# Antibody Fv variants against an actinomycete acyl carrier protein

The starting design is an antibody Fv whose heavy and light chains sit together on a largely acidic face of an acyl carrier protein from Actinomycetes. All structures here are computed, so every effect on binding is a prediction and not a measurement.

Target sequence: MAHMTVDDVRRILVECAGVDDSIDITGDISDRPFDELGYDSLALMESAAQIKQEFGVVVPDDELVEVETPRALIDLVNGLVTEAAAA

Starting design: VH: QVQLVQSGAEVKKPGASVKVSCKASGYIFTVLSLHWVRQAPGQGLEWMGRIRVGEGKTKYAPRLQDRVTMTRDTSTSTVYMELSSLRSEDTAVYYCARLGSGDESGLAVWGQGTTVTVSS VL: DVVMTQSPLSLPVTLGQPASISCKSSQSVYLGDGITFLNWFQQRPGQSPRRLIYKGSNRASGVPDRFSGSGSGTDFTLKISRVEAEDVGVYYCMQSLQGSNTFGQGTRLEIK

Modelled complex:
Amino acid sequence: MAHMTVDDVRRILVECAGVDDSIDITGDISDRPFDELGYDSLALMESAAQIKQEFGVVVPDDELVEVETPRALIDLVNGLVTEAAAA
Amino acid sequence: QVQLVQSGAEVKKPGASVKVSCKASGYIFTVLSLHWVRQAPGQGLEWMGRIRVGEGKTKYAPRLQDRVTMTRDTSTSTVYMELSSLRSEDTAVYYCARLGSGDESGLAVWGQGTTVTVSS
Amino acid sequence: DVVMTQSPLSLPVTLGQPASISCKSSQSVYLGDGITFLNWFQQRPGQSPRRLIYKGSNRASGVPDRFSGSGSGTDFTLKISRVEAEDVGVYYCMQSLQGSNTFGQGTRLEIK
């Protein structure tokens, strides 16, 4: 399984939840809060199915609703990918 | 397989601090949050806070946030909860609990509990 | 803070009879089209709590099918279709969507 990158986060959120034309989401957004990027917990929940399809992991909803930045999401997803490979 | 094993019982005087440990095994420690919940004698469950183990980020119950600190040591797969300025009403059993994995939610795995007694 | 209110607080039941426990939240614990952040726990005498129900209606692994959860929004119910002696204990609801997680006061189930 490939590990998630910040480019994956941007692409998935744009595909699943769209983008606010007034907000610049280019470049390294790893530490920018999702709400500054225009995304709320619902947007993250809507992206969960795509994350499962691409990375083969189910992100727990209780963790996902608390994730604040792309870096936190990346660490969560990649940790789950590593755990699945070790199983 | 997944286990949370807590440190032993503590007896403290008012004004002291207590630090309870919770050692996790059977999963990748950094992936899932650990929560702390306490229960005074004869009372219900009270959520104290949680730590996102990977990044070390915490969230505490407002009633306790000026006295509670949660930390982790990834090298030993252990989370710590420290409660300062102890009062008699802090006498309780302290539990650590881990979130469910996959499509589950809630506090799926619980430690055995640590009794803390605060008395003069 | 979301207040979780359980009723009844004490529930004596005859063996083999049904039991029902209500949990009401002061705010919605529902997100999107079907994600409910409402959990039920059982605490038998002298033991750690044990998760029974997550996401409002899903039984945790190893929980007998006589336990069921239902409800939505702010009103939730835990039902036991036929109470067994091993069901004695205190039952708690908990919400995990809003701010601090919060528990109901607990419902003590006893065999009369």

Numbering is sequential along each chain, with no antibody scheme applied. Binder residues are marked heavy or light, and all others belong to the target.

The heavy chain makes salt bridges from heavy Arg50 and heavy Lys59 to Glu66, and from heavy Lys57 to Glu68. Heavy Arg52 hydrogen-bonds to the Glu66 backbone and heavy Ser33 to Glu63. Heavy Ile28 and heavy Val31 lie along the target's last helix, between Gly79 and Glu83, while CDR-H3 meets Asp62 and Glu63. On the other side, CDR-L1 covers Met45, Asp61, Asp62 and Val65. Light Lys55 pairs with Asp61, and light Ser96 hydrogen-bonds to Asp62.

Each design is compared with the baseline, meaning the best design up to that point.

## 1. Light I35F

Light Ile35, in CDR-L1, rests against Met45 and Asp61. Changing it to phenylalanine is expected to enhance affinity, and this design becomes the baseline. The ring contacts Leu42 and Met45, while light Leu31 gives up Met45. The larger side chain probably covers this hydrophobic patch more fully.

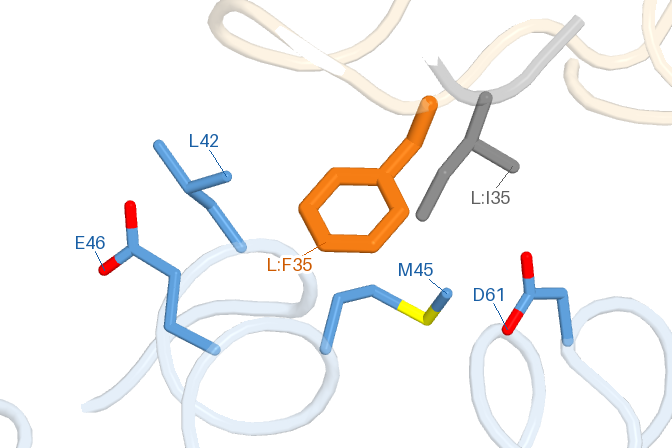
Light I35F near Leu42, Met45, Glu46 and Asp61, with the old side chain in gray, the new one in orange and target residues in blue. Here and below, any dashes link polar atoms that lie close in one sampled model; the description keeps to bonds found in a majority of the models.

## 2. Light F37Y

This edit adds a hydroxyl to light Phe37, the CDR-L1 residue touching Asp61, Asp62 and Val65. The design is predicted to bind far worse and is dropped. It cannot be placed reliably on the target, so its contacts are unknown. The site may lack room for the hydroxyl, or bury it without a suitable partner.

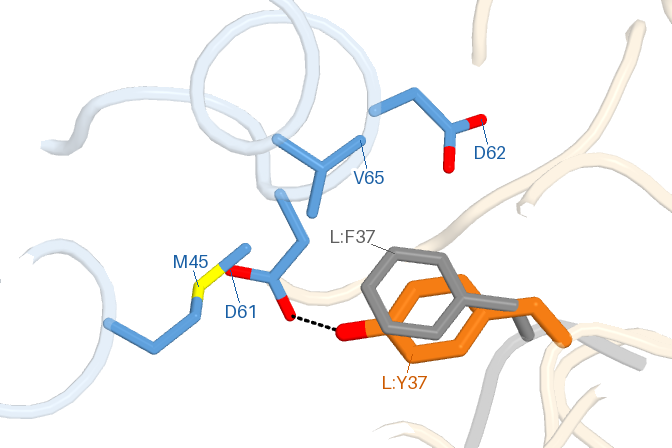
Light F37Y with target Met45, Asp61, Asp62 and Val65.

## 3. Light L31I

In the baseline, light Leu31 of CDR-L1 contacts Ser41 and Leu42. Isoleucine here leaves predicted affinity about the same, and leucine stays. Light Ile31 touches Leu42 and Met45, light Phe35 loses Leu42, and heavy Leu32 gains Glu63. The two light-chain residues seem to redistribute the same hydrophobic patch between them, with no net benefit.

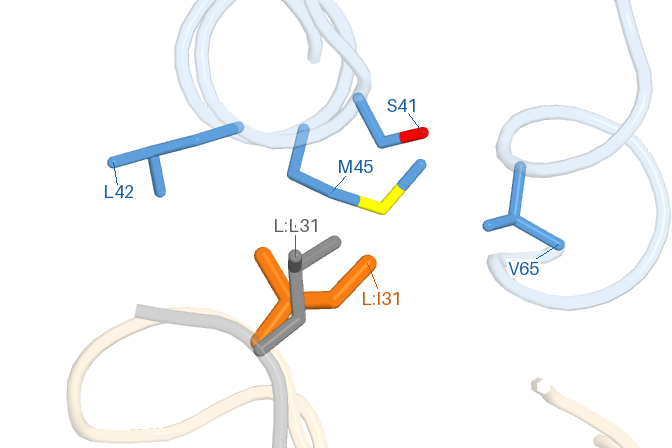
Light L31I with target Ser41, Leu42, Met45 and Val65.

## 4. Light L31P

Proline replaces light Leu31 at its place beside Ser41 and Leu42. The edit is expected to reduce affinity and is not kept. Light Pro31 reaches only Met45, and although light Phe35 gains Asp61, heavy Lys59 loses its salt bridge to Glu66. Proline's short reach and constrained backbone may fit this loop less well.

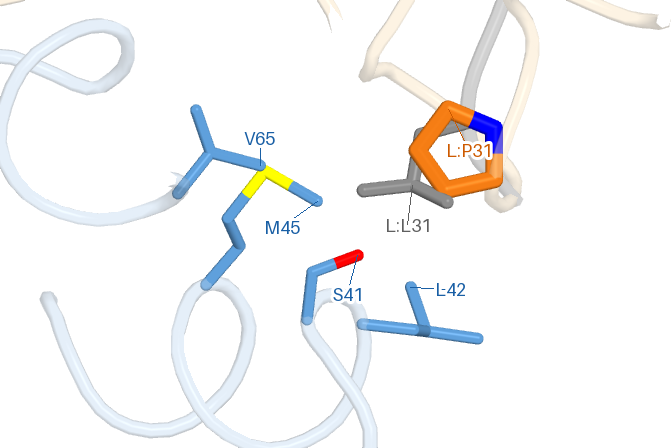
Light L31P beside target Ser41, Leu42, Met45 and Val65.

## 5. Light F35L

Light Phe35, which spans Leu42 and Met45, becomes leucine. The design is predicted to bind worse, so phenylalanine remains. Light Leu35 holds only Met45, which light Leu31 now also touches, and light Asp33 comes near the similarly charged Glu46. Both isoleucine and leucine at this position miss Leu42, suggesting that the ring's reach matters beyond hydrophobicity alone.

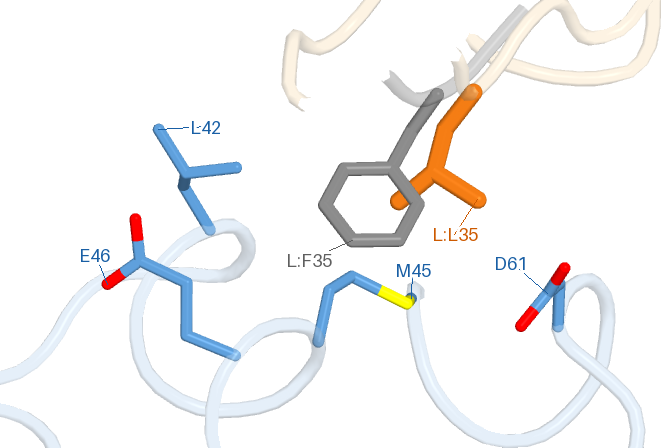
Light F35L with target Leu42, Met45, Glu46 and Asp61.

## 6. Light L31R

Arginine introduces a positive charge where light Leu31 meets Ser41 and Leu42. This is expected to reduce affinity sharply, and the baseline stands. Modeling yields no dependable arrangement of the complex. A plausible reason is that, although the target is acidic overall, the surface around Leu42 offers little to repay stripping water from a charged group.

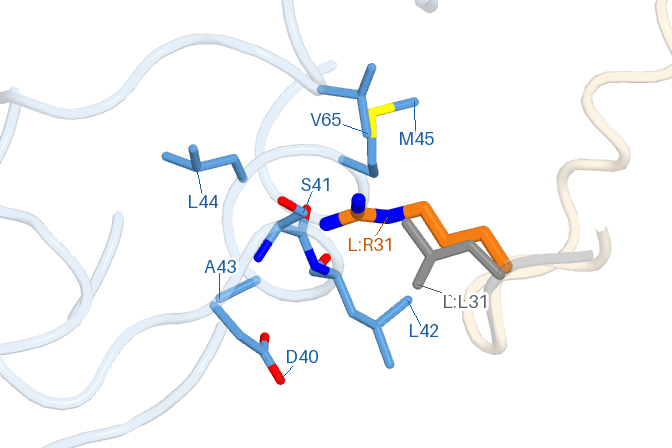
Light L31R laid onto the earlier design's pose, with target Asp40 through Met45 and Val65.

## 7. Heavy G100L + light N101K

Heavy Gly100 in CDR-H3 only grazes Pro60, and light Asn101 in CDR-L3 has no consistent partner on the target. With leucine and lysine in their respective places, the design is predicted to bind better, and both edits enter the baseline.

Heavy Leu100 lies against Asp62, and light Lys101 forms a salt bridge with Glu66. Heavy Ile28 gains Thr82 and heavy Leu32 gains Glu63, whereas heavy Lys59 loses Glu66 and heavy Leu99 loses Asp62 and Glu63. The added bulk, the new charge pair or both could be responsible, since neither edit is tested alone.

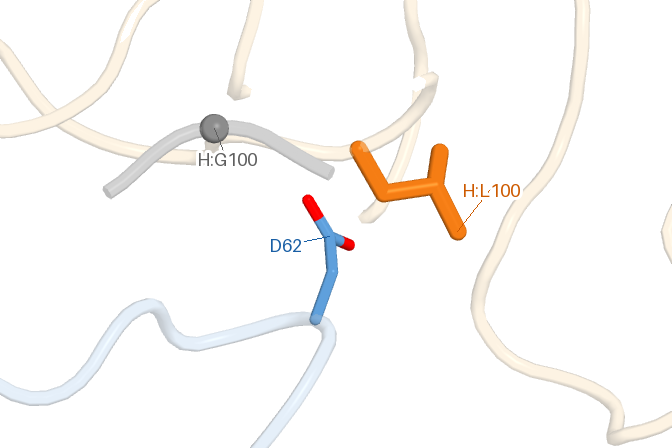
Heavy G100L beside target Asp62, with the old binder laid onto the new pose.

## 8. Heavy G54S

Heavy Gly54 in CDR-H2 makes no lasting contact with the target. Serine here is expected to enhance affinity greatly and is carried forward. It settles against Asp75, and CDR-H1 contacts shift too: heavy Leu32 gains Pro60 and Leu80, while heavy Val31 takes over the backbone hydrogen bond to Glu83 from heavy Ile28, which also loses Thr82. The small polar side chain may fill a gap and seat the heavy chain better along the last helix.

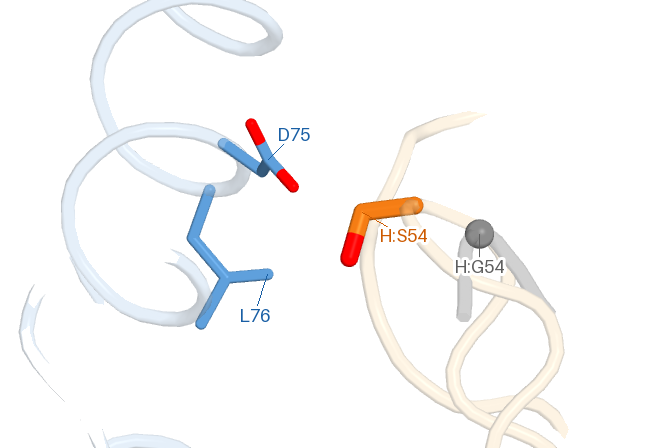
Heavy G54S with target Asp75 and Leu76.

## 9. Light L31Y

Light Leu31, still against Ser41 and Leu42, is exchanged for tyrosine. The design is predicted to bind worse and is set aside. Tyrosine keeps both contacts and adds Met45. Heavy Thr30 gains a backbone hydrogen bond to Glu83, but heavy Arg52 loses a salt bridge to Glu63. Accommodating the bulky ring may cost more than its extra contact returns.

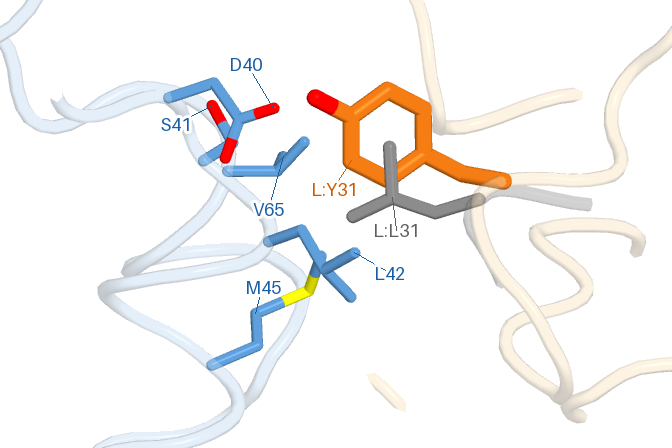
Light L31Y with target Asp40, Ser41, Leu42, Met45 and Val65.

## 10. Light F37I

Isoleucine takes the place of light Phe37 over Asp61, Asp62 and Val65. The edit is expected to reduce affinity severely, leaving the baseline unchanged. No trustworthy binding geometry emerges. Because isoleucine is also hydrophobic, the result suggests that the site depends on the size and flat shape of the phenyl ring.

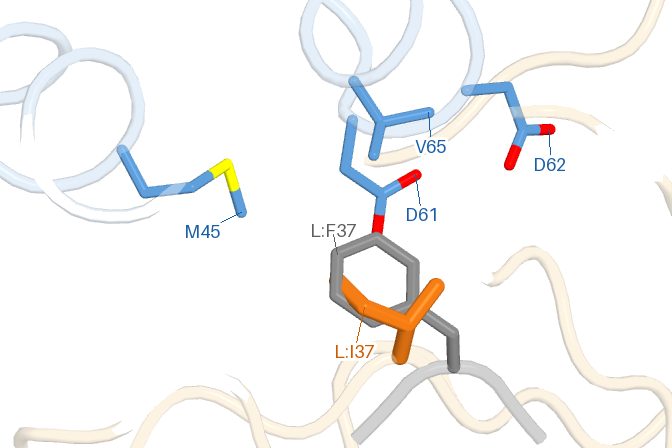
Light F37I beside target Met45, Asp61, Asp62 and Val65.

## 11. Heavy F29V

Heavy Phe29 in CDR-H1 has only a glancing contact with Glu83. With valine substituted, the design is predicted to bind about as well as the baseline and is not adopted. Heavy Val29 touches Leu80 and heavy Thr30 gains a backbone hydrogen bond to Glu83, while heavy Leu100 loses Asp62. These changes may simply cancel.

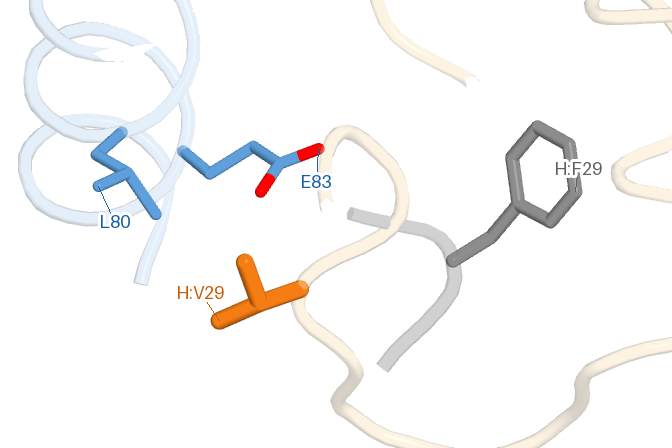
Heavy F29V near target Leu80 and Glu83, with the old binder laid onto the new pose.

## 12. Light F35I + light F37P

Both CDR-L1 phenylalanines change here. In the baseline, light Phe35 touches Leu42, Met45 and Asp61, and light Phe37 touches Asp61, Asp62 and Val65. The design is predicted to bind far worse, and neither edit is kept.

Light Ile35 retains only Met45, and light Pro37 does not consistently reach the target. The heavy chain also loosens, as heavy Arg52 loses Leu76, heavy Ser54 loses Asp75 and heavy Leu100 loses Asp62, though heavy Arg52 gains a hydrogen bond to the Glu63 backbone. Removing both rings probably unsettles the whole interface, but each edit's share is unknown.

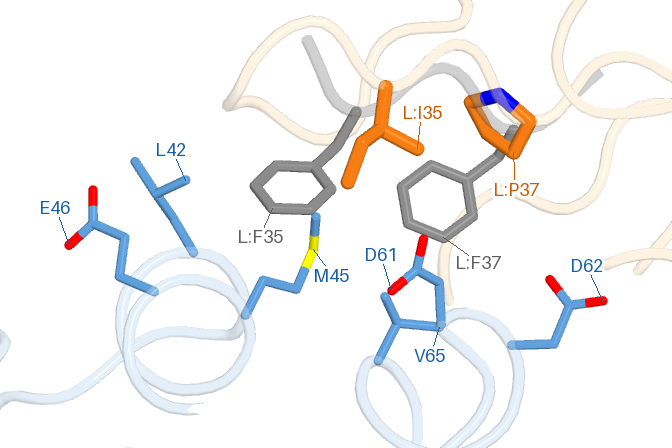
Light F35I + light F37P with target Leu42, Met45, Glu46, Asp61, Asp62 and Val65.

## 13. Light L31N

Asparagine, similar to leucine in shape but polar, replaces light Leu31 next to Ser41 and Leu42. It is expected to reduce affinity greatly, so leucine is retained. Light Asn31 makes no persistent target contact, and the only gain elsewhere is a backbone hydrogen bond from heavy Thr30 to Glu83. The amide likely prefers water to Leu42, in line with the arginine result.

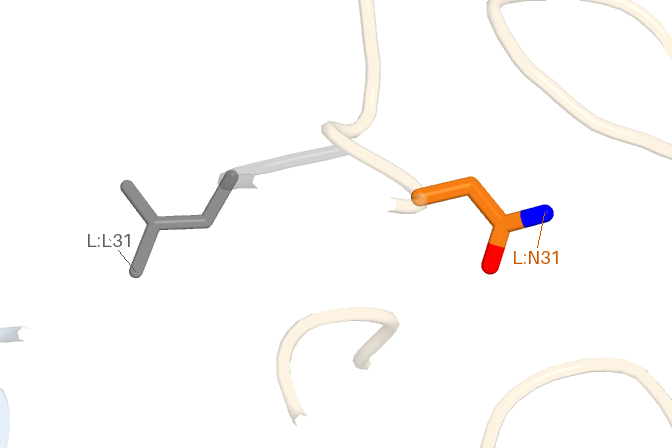
Light L31N, with the old binder laid onto the new pose and no target residue close enough to draw.

## 14. Heavy R50G + light F37M

Heavy Arg50 in CDR-H2 forms a salt bridge with Glu66, and light Phe37 covers Asp61, Asp62 and Val65. Changing them to glycine and methionine gives a design predicted to bind much worse, and the baseline holds.

Heavy Gly50 has no stable partner, and light Met37 touches only Met45. Heavy Ile28 regains Thr82 and its hydrogen bond to Glu83, and heavy Lys59 pairs with Glu68. Meanwhile, heavy Val31 loses its hydrogen bond to Glu83, heavy Leu32 loses Leu80 and heavy Arg52 loses Leu76. The missing charge pair and the missing ring are both plausible causes and cannot be separated here.

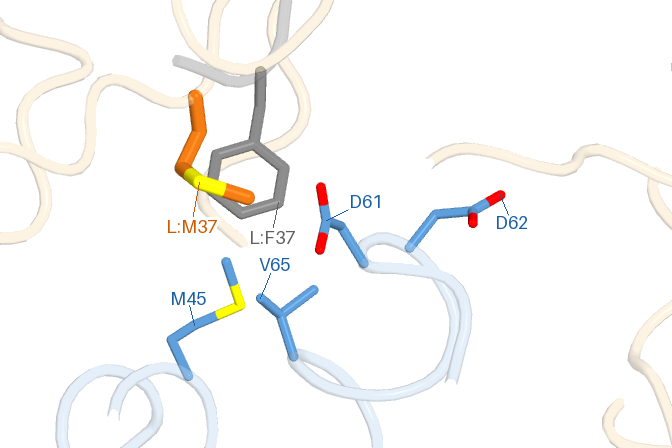
Light F37M with target Met45, Asp61, Asp62 and Val65.

## 15. Heavy E55D

Heavy Glu55 in CDR-H2 sits near Asp75, another negative charge. Shortening it to aspartate is expected to enhance affinity, and this design becomes the baseline. Heavy Asp55 remains close to Asp75, while the salt bridges from heavy Arg52 to Glu63 and from heavy Lys57 to Glu68 disappear. These contacts do not explain the improvement.

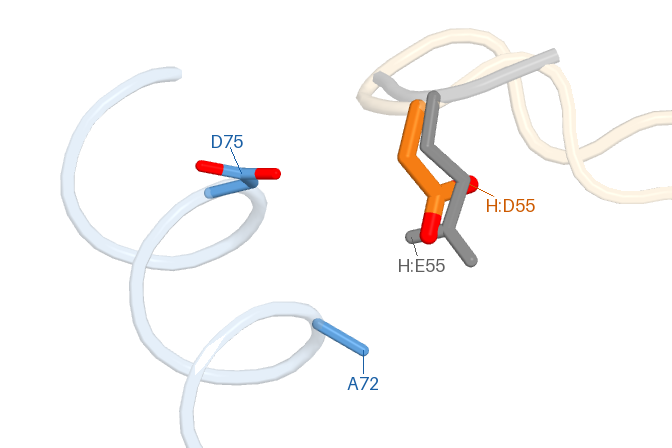
Heavy E55D with target Ala72 and Asp75.

## 16. Light F37K

Lysine replaces light Phe37, whose neighbors are Val65 and the acidic Asp61 and Asp62. The design is predicted to bind far worse and is discarded. Light Lys37 does form a salt bridge with Asp62, but light Leu31 trades Ser41 and Leu42 for Met45, and light Lys55 no longer fits closely against Asp61. A charge pair apparently cannot replace the packing that the ring supplies.

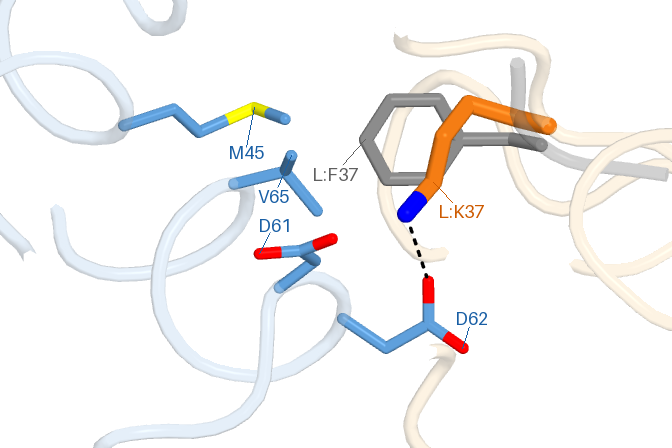
Light F37K near target Met45, Asp61, Asp62 and Val65.

## 17. Heavy V31F + light S96R

Heavy Val31 in CDR-H1 touches Gly79, Leu80 and Glu83, with a backbone hydrogen bond to the last, and light Ser96 in CDR-L3 hydrogen-bonds to Asp62. Enlarging them to phenylalanine and arginine is expected to reduce affinity steeply, and neither edit is carried forward.

Heavy Phe31 keeps Gly79 and Glu83 but loses Leu80 and the hydrogen bond. Light Arg96 lies against Asp62 in a salt bridge. Elsewhere, heavy Arg52 loses its bond to the Glu66 backbone and light Lys55 its packing against Asp61. Either larger residue, or both, may crowd a site suited to a small one.

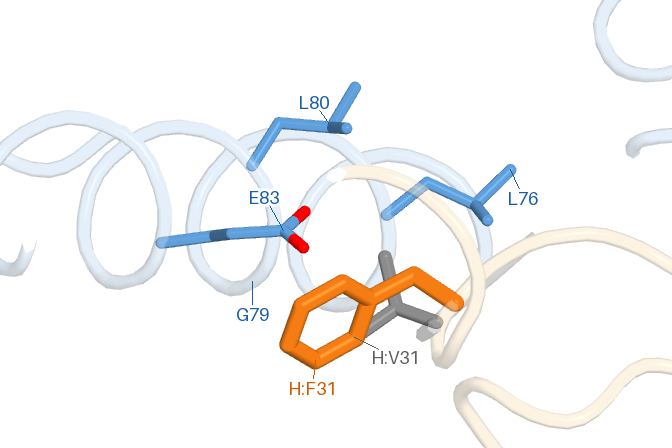
Heavy V31F with target Leu76, Gly79, Leu80 and Glu83.

## 18. Light L31I

Isoleucine is tried again at light Leu31, which contacts Ser41 and Leu42 in the present baseline. Predicted affinity is essentially unchanged, and leucine stays. Light Ile31 touches only Ser41, with no contacts altered elsewhere. As in design 3, an aliphatic side chain of this size seems sufficient even when its exact contacts differ.

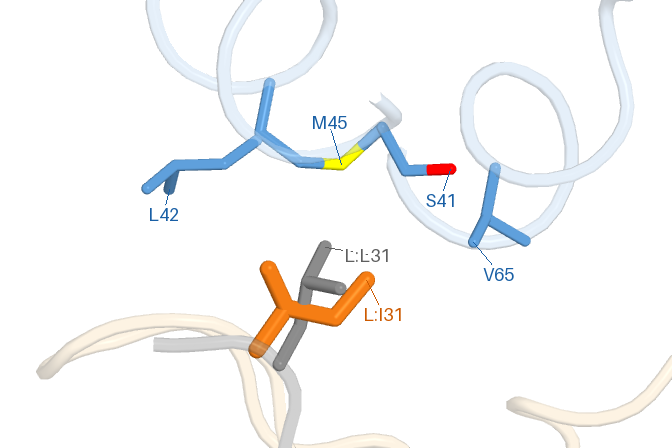
Light L31I beside target Ser41, Leu42, Met45 and Val65.

## The final design and the target's preferences

Design 15 is the best overall. It carries heavy G54S + heavy E55D + heavy G100L + light I35F + light N101K, has a confidently modeled interface, and is predicted to bind far better than the starting design.

Final design: VH: QVQLVQSGAEVKKPGASVKVSCKASGYIFTVLSLHWVRQAPGQGLEWMGRIRVSDGKTKYAPRLQDRVTMTRDTSTSTVYMELSSLRSEDTAVYYCARLLSGDESGLAVWGQGTTVTVSS VL: DVVMTQSPLSLPVTLGQPASISCKSSQSVYLGDGFTFLNWFQQRPGQSPRRLIYKGSNRASGVPDRFSGSGSGTDFTLKISRVEAEDVGVYYCMQSLQGSKTFGQGTRLEIK

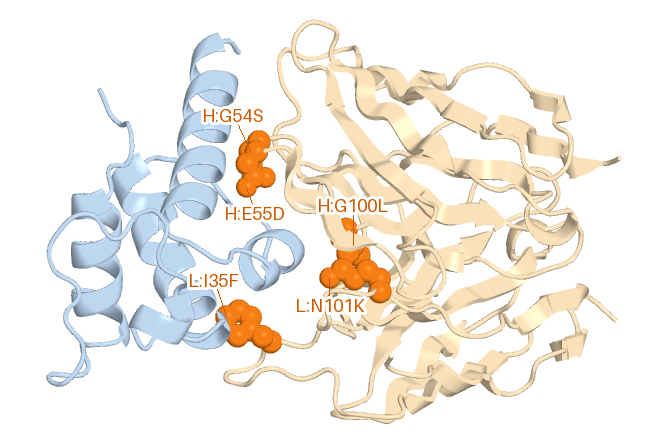
The whole final complex, with the target in pale blue, the binder in pale orange and side chains that differ from the start as orange spheres.

The predictions favor a hydrophobic CDR-L1 of specific shape. Light position 37, over Asp61, Asp62 and Val65, is the strictest tested: tyrosine, isoleucine and lysine each fall far below phenylalanine. Light position 35 does best with a phenylalanine reaching Leu42 and Met45. Light position 31 accepts leucine or isoleucine, fares worse with proline or tyrosine, and far worse with asparagine or arginine.

Around these residues, the favored design meets the target's acids with positive charges and hydrogen-bond donors. Heavy Arg50 and light Lys101 pair with Glu66, heavy Arg52 with Glu68, light Lys55 with Asp61, and light Arg51 of the framework with Asp62. Heavy Ser33 and light Ser96 bond to Glu63 and Asp62, respectively, and heavy Leu100 rests on Asp62. Most of these roles are inferred from the model without a single-edit test.

Along the last helix, the predictions favor serine over glycine at heavy position 54, against Asp75 and Leu76, and aspartate over glutamate at heavy position 55, with heavy Val31 and heavy Leu32 covering Leu80. They argue against enlarging heavy Val31 and light Ser96 together, and against trading the hydrophobic contacts of CDR-L1 for positive charges merely because the target is acidic.